Mutating a minibinder against a cyanobacterial DUF1817 protein

The surface covered by this binder is a patchwork of strands, loops and helix, where arginines and serines lie alongside nonpolar side chains. It belongs to a DUF1817 domain-containing protein from Cyanobacteriota. The binder is a helical miniprotein of 93 residues.

Target sequence: MTRDAFLAWCHPDLLEERLLHASALWQVRAALAASAADVPPPSRWPLSAFEWGGCQLAIASARAAEARPASFRLGERSLRAQLFCLLVPGELVSEAEAIDPLDPRQWRFWLVPFHQLHPERQSIGLSALMRAHGAGLIHEDLAAALHALVP

Starting binder: GVLSREEFLEYARDRLEDDFGIPSAKLAERLFERYSKGKGYVTREEYRKMQGVSGAEDVFELLAEEDPELLKEAKEQYKKTVKAQRRALRRAR

The two are predicted to dock like this:
Amino acid sequence: MTRDAFLAWCHPDLLEERLLHASALWQVRAALAASAADVPPPSRWPLSAFEWGGCQLAIASARAAEARPASFRLGERSLRAQLFCLLVPGELVSEAEAIDPLDPRQWRFWLVPFHQLHPERQSIGLSALMRAHGAGLIHEDLAAALHALVP
Amino acid sequence: GVLSREEFLEYARDRLEDDFGIPSAKLAERLFERYSKGKGYVTREEYRKMQGVSGAEDVFELLAEEDPELLKEAKEQYKKTVKAQRRALRRAR
């Protein structure tokens, strides 16, 4: 039994949209816990937004797939910025690496102020996101980006 | 959860633009008619199918019927979209 098959069997709903999103929130909190003591516990984080530095950030998650372009719903435009969190499956990066939403190395992030996003759009595809905003941040760099956004 | 007609149309137009290069309100309407099956809404599962491979095939089928001149370009753009995603994710490692 592969690690990927085992995780799917034991925690099949980790790959479901709701728990994938919760895993993304967990990754954000893990990055911030290394640099901030006041990160709230998981039970208080809203699924679509979180508070950081006295303002609200929208958060969206998606899982990359081999033949299906990923896309993200955009949050409320009145919020400070949109955080995009992408789980990159092992088969796209390494054939031997099992998919693991709890592994920070398997995630990519984009932090984009809402004024830099198209005002009429309700979602953005991953290819469009990358063309406009680059390849994304690895988990190691996420905390610095969040601190730079909110003085 | 379900998607209302208005929610589906907004997301479908966004996806048509981003993945196929064809921001078409008319095509989004046709996709809604196909996936809603007269219910007036689309379930989360139906929307997920529209986002996948069968959804891309439905876009191409509708284009072949209504605007065959765009079909070749839409297929090429979709292949570029998938390839660019795969390349960028491999490079980010």

Helix 1 of the binder lies against the target stretch from Arg121 to Gly125, helix 3 reaches target Ser71, and helix 5 runs across target Pro69, Leu126 and Met130. Each mutant is built from and compared with the working design, the best one so far. All structures and effects described here are computed predictions, and none has been tested experimentally.

For Q85W with A92I, both in helix 5, the predicted change in binding is a large decrease. Gln85 hydrogen-bonds to the target backbone at Ala65, Arg68 and Ala70, whereas Trp85 only rests against that region. Ile92 adds contacts with target Arg108 and Met130, but binder Asp19 and Tyr78 lose touch with target Pro69. The bulky indole may unsettle the fit, though neither mutation is tested alone. Both are discarded.

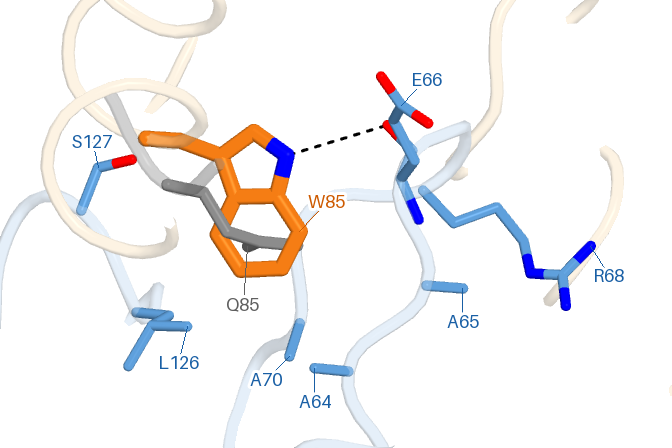
Q85W beside target Ala65, Arg68 and Ala70, with the old side chain gray, the new one orange and target residues blue. Here and below, any dashes link polar atoms that lie close in one sampled model; the discussion ignores those that don't recur across predictions.

A88W, in helix 5, is predicted to favor complex formation. Ala88 touches only target Met130. Trp88 reaches target Leu86, Val88, Arg108, Trp110 and Ala135 as well, and hydrogen-bonds to the Ala135 backbone. The large ring probably covers a mostly nonpolar patch that a methyl group leaves exposed. A88W enters the working design.

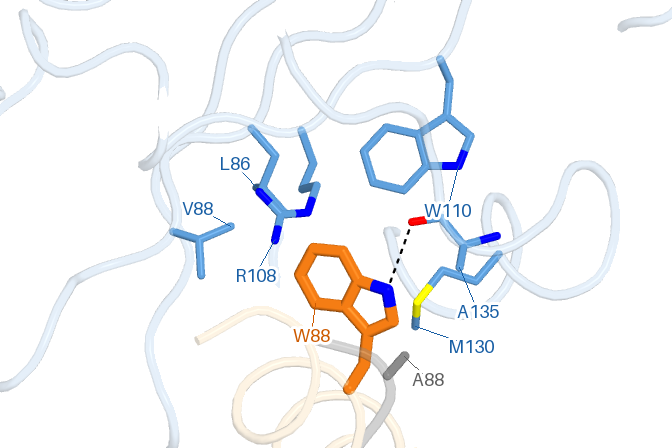
A88W among target Leu86, Val88, Arg108, Trp110, Met130 and Ala135.

The D14V mutant, altered in helix 1, is expected to bind far less tightly than the working design. Asp14 forms a salt bridge with target Arg121 and hydrogen-bonds to the target's Ser123 side chain and the backbone of Gln122 and Ser123. A valine side chain can make none of these bonds, which may be why the mutant cannot be placed reliably on the target. Asp14 stays.

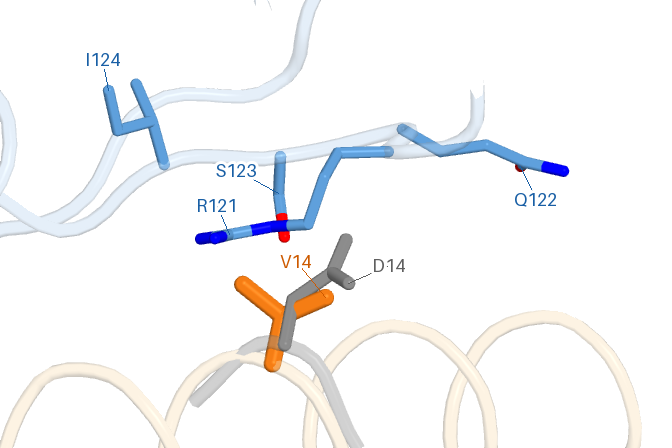
D14V beside target Arg121, Gln122 and Ser123.

The modelled consequence of V82Y, in helix 5, is greatly weakened binding. Val82 sits against target Ala67 and Pro69. Tyr82 gains a hydrogen bond to the backbone of target Glu66 but gives up the proline, suggesting that a compact side chain fits this loop better. Valine is retained.

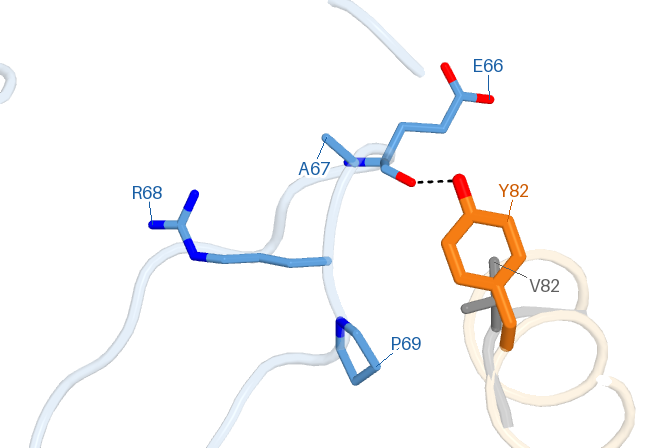
V82Y at the target loop from Glu66 to Pro69.

With Q51H in helix 3 and Q85D in helix 5, computed binding decreases sharply. Position 51 makes only marginal contact before and after. Asp85 exchanges glutamine's backbone hydrogen bonds and its contact with target Pro69 for bonds to target Ser127. A charge beside target Leu126 may be costly, but the effects of the two mutations cannot be separated. Neither is kept.

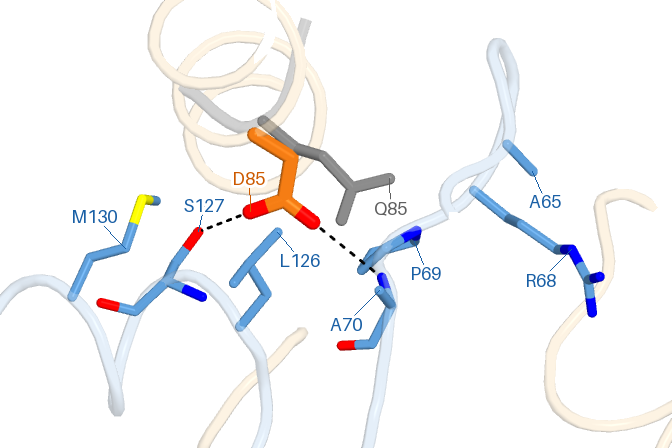
Q85D near target Pro69, Leu126 and Ser127.

T81A with W88A, both in helix 5, is predicted to disfavor complex formation. Ala81 still touches target Pro69 but loses a backbone hydrogen bond to target Ser127, while Ala88 merely grazes target Arg108 and Met130. Given the earlier gain from A88W alone, removing the ring probably accounts for at least part of the loss. The pair is dropped.

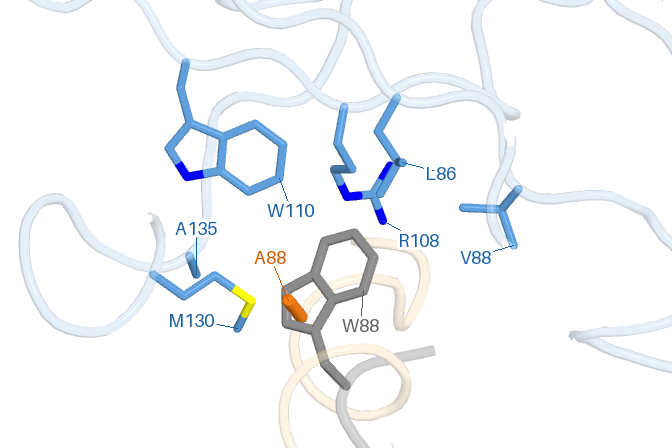
W88A facing target Leu86, Arg108, Trp110 and Met130.

The mutant carrying G52S, in the loop after helix 3, and Q85I is expected to bind more tightly than the working design. Ile85 gives up glutamine's hydrogen bonds and lies against target Pro69, Leu126 and Ser127, a largely nonpolar setting that plausibly suits it. Ser52 only brushes target Ala67 and Arg68, but its neighbor Val53 now touches Ala67 and bonds to it backbone to backbone, and binder Gln51 settles against Arg68. Binder Asp19 and Thr81 lose contacts. Either mutation could supply the benefit, and both are carried forward.

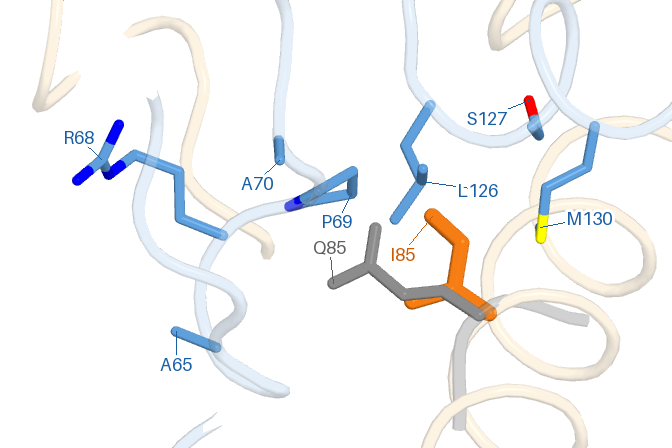
Q85I near target Pro69, Leu126 and Ser127.

A84K, in helix 5, results in weakened predicted binding. Ala84 scarcely reaches target Met130, whereas the longer lysine brings a positive charge close to target Arg131. Repulsion is the likely cause, and alanine stays.

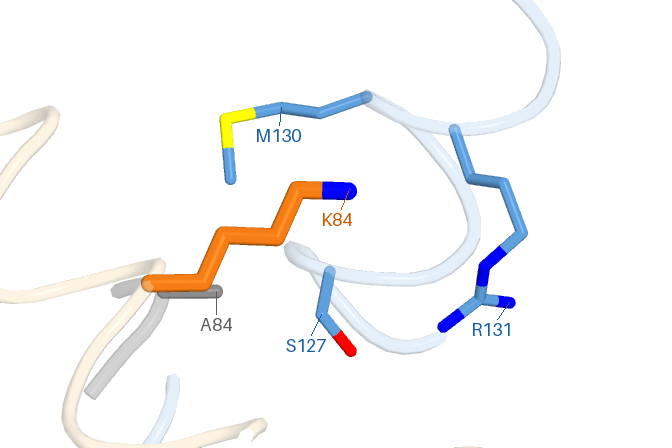
A84K beside target Ser127, Met130 and Arg131.

For L89W, further along helix 5, the computed change is a large decrease in binding. Leu89 touches target Leu92, and Trp89 adds target Ala64, Ala65, Glu66, Val88 and Pro89. However, binder Val53 loses its backbone bond to target Ala67, and binder Gln51 leaves target Arg68. The ring may win local contact at the expense of the neighboring fit. Leucine is retained.

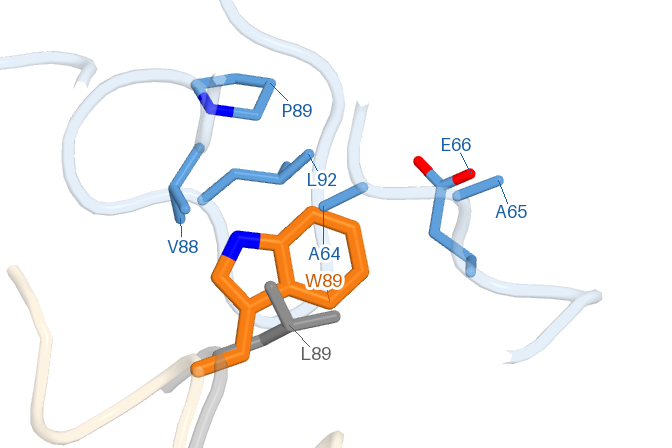
L89W among target Ala64, Glu66, Val88, Pro89 and Leu92.

Y78L with R86N, both in helix 5, is expected to disfavor complex formation strongly. Tyr78 lightly touches target Pro69, and Arg86 lies against the oppositely charged target Glu66. Neither replacement keeps a steady contact, and backbone hydrogen bonds at binder Asp14 and Val53 also disappear. The shorter side chains may simply lack the reach, though their shares of the loss are unknown. Both are discarded.

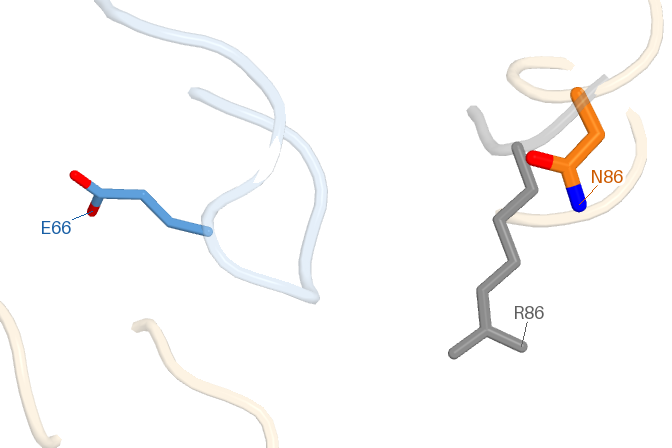
R86N beside target Glu66.

The D14F and W88A double mutant is predicted to bind far less tightly than the working design. It removes both the carboxylate that pairs with target Arg121 and the ring that reaches target Trp110, and no dependable bound arrangement emerges. Two separate anchors are probably lost at once. The working design is unchanged.

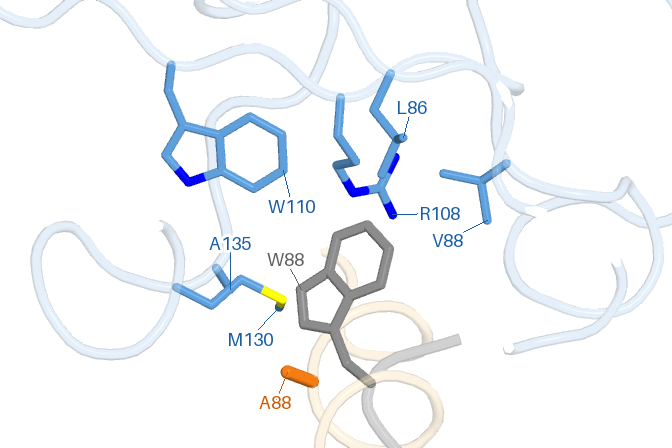
W88A with target Val88, Arg108, Trp110 and Met130.

Combining D14Y with L89A leads to much weaker modelled binding. Tyrosine lacks the charge to pair with target Arg121, and alanine has less reach toward target Leu92. The mutant's position on the target is uncertain, so these explanations rest on the old contacts alone. Neither mutation is kept.

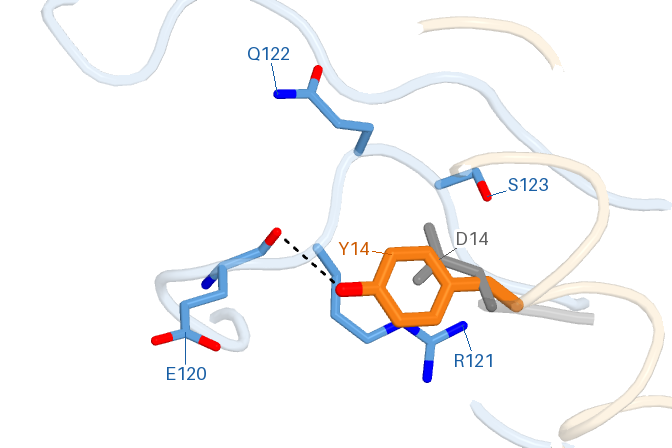
D14Y near target Glu120, Arg121, Gln122 and Ser123.

With Y11E in helix 1 and R93N at the binder's C terminus, predicted binding decreases steeply. Glu11 gains a salt bridge to target Arg73 but loses tyrosine's contact with target Gln122 and Ser123. Asn93 loses arginine's hydrogen bond to the backbone of target Pro89 and its contact with target Gly90 and Leu92. The new charge pair apparently cannot repay the combined losses, and the mutant is set aside.

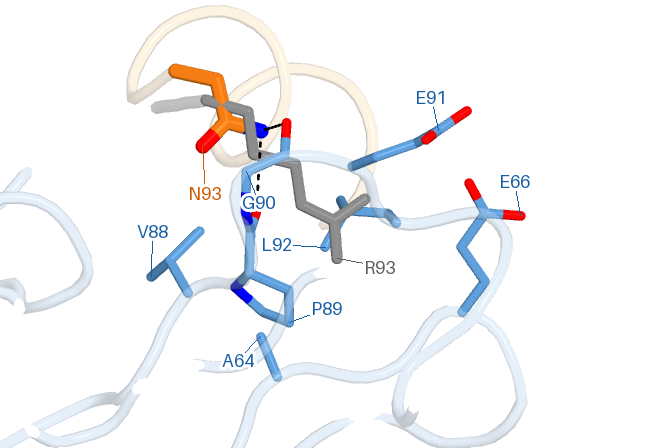
R93N near target Pro89, Gly90 and Leu92.

D14I is computed to disfavor complex formation strongly. Like valine, isoleucine offers only hydrocarbon to the polar groups of target Arg121, Gln122 and Ser123, and again no trustworthy placement is found. Asp14 remains.

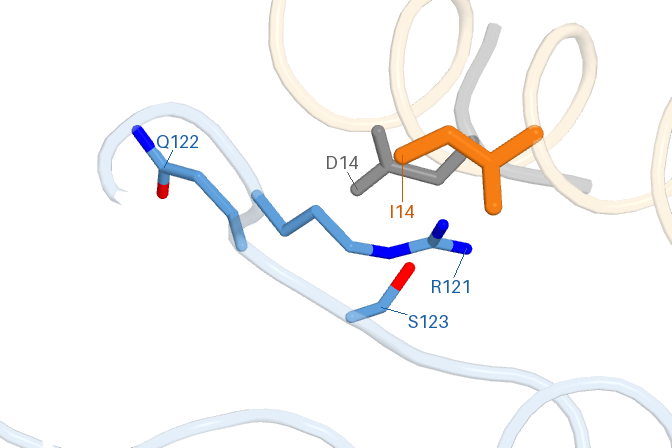
D14I beside target Arg121, Gln122 and Ser123.

The R48A mutant, altered in helix 3, is expected to bind about as tightly as the working design. Arg48 lies against target Arg68 despite their like charges. Ala48 hardly reaches it, and binder Arg44 gains a salt bridge with target Glu17. Lost packing and improved electrostatics may cancel. The mutation is not adopted.

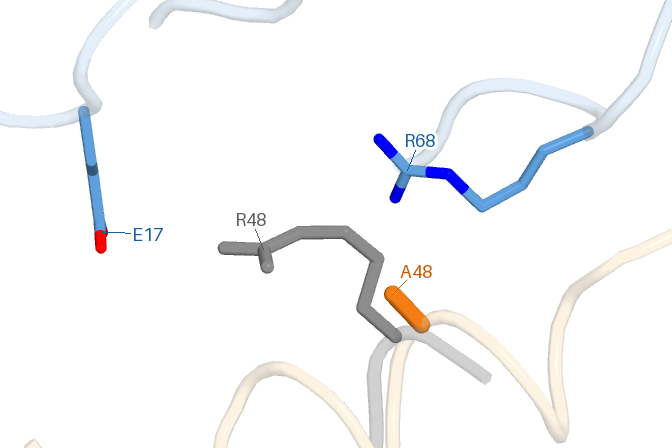
R48A with target Glu17 and Arg68.

The predicted consequence of D14N is greatly weakened binding. Asparagine is nearly the same size as aspartate and can still hydrogen-bond, yet this mutant also has no well-defined position on the target. Together with the other substitutions here, this suggests that the site beside target Arg121 needs the negative charge itself. Aspartate is kept.

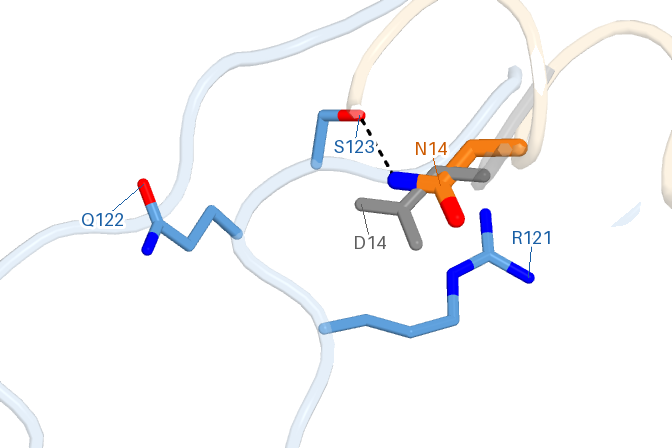
D14N beside target Arg121, Gln122 and Ser123.

For D18R in helix 1 with Q51D in helix 3, the modelled change in binding is a large decrease. Asp18 pairs with target Arg121 and bonds to the backbone of target Gly125, while Gln51 touches target Arg68 and bonds to target Ser71. Arg18 might repel Arg121, but with two mutations and no reliable bound structure, the cause stays uncertain. Both are dropped.

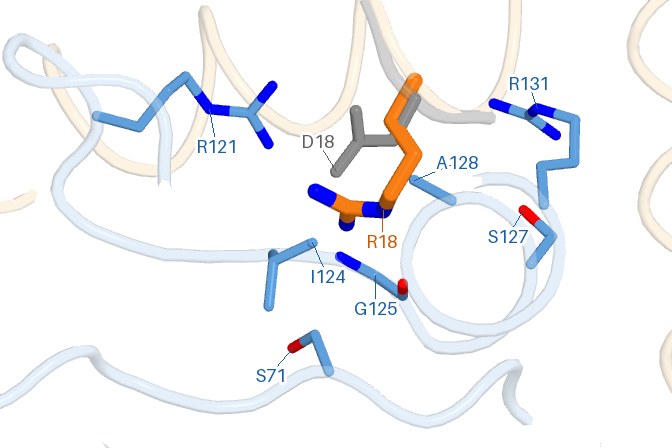
D18R, with the mutant laid onto the earlier design's pose, near target Arg121, Gly125 and Ala128.

The best design overall carries G52S, Q85I and A88W. It is predicted to bind far better than the starting binder, and its interface is modelled with confidence.

Final binder: GVLSREEFLEYARDRLEDDFGIPSAKLAERLFERYSKGKGYVTREEYRKMQSVSGAEDVFELLAEEDPELLKEAKEQYKKTVKAIRRWLRRAR

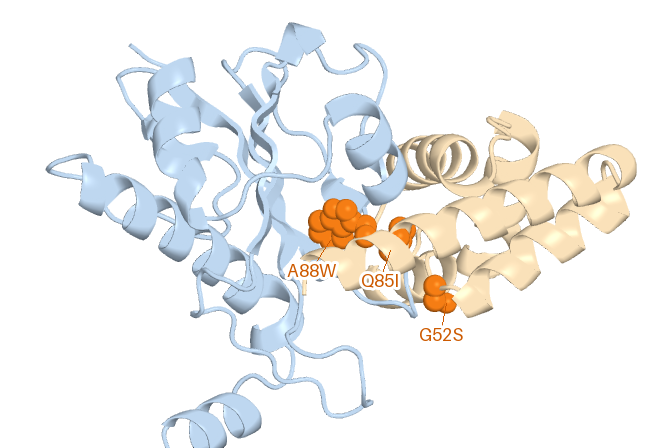
The whole final complex, with the target pale blue, the binder pale orange and the side chains that differ from the start as orange spheres.

The predictions favor a binder with an acidic anchor on helix 1 and a nonpolar anchor on helix 5. On helix 1, binder Asp14 engages target Arg121, Gln122 and Ser123, supported by binder Tyr11, Glu17 and Asp18, and no tested replacement for it is tolerated. On helix 5, position 88 calls for a large ring, as in tryptophan, to cover the patch around target Trp110 and Met130. Between these anchors, binder Ile85 and Ser52 are favored as a pair, with the isoleucine against target Pro69 and Leu126 and binder Val53 bonded to the target backbone.

The predictions argue against large aromatics at binder positions 82 and 89, a positive charge at 84, and loss of the carboxylate at 14. Less directly, the double mutants support keeping binder Gln51, Arg86 and Arg93. Here, additional contacts appear to help only when they leave the main supports of the interface in place.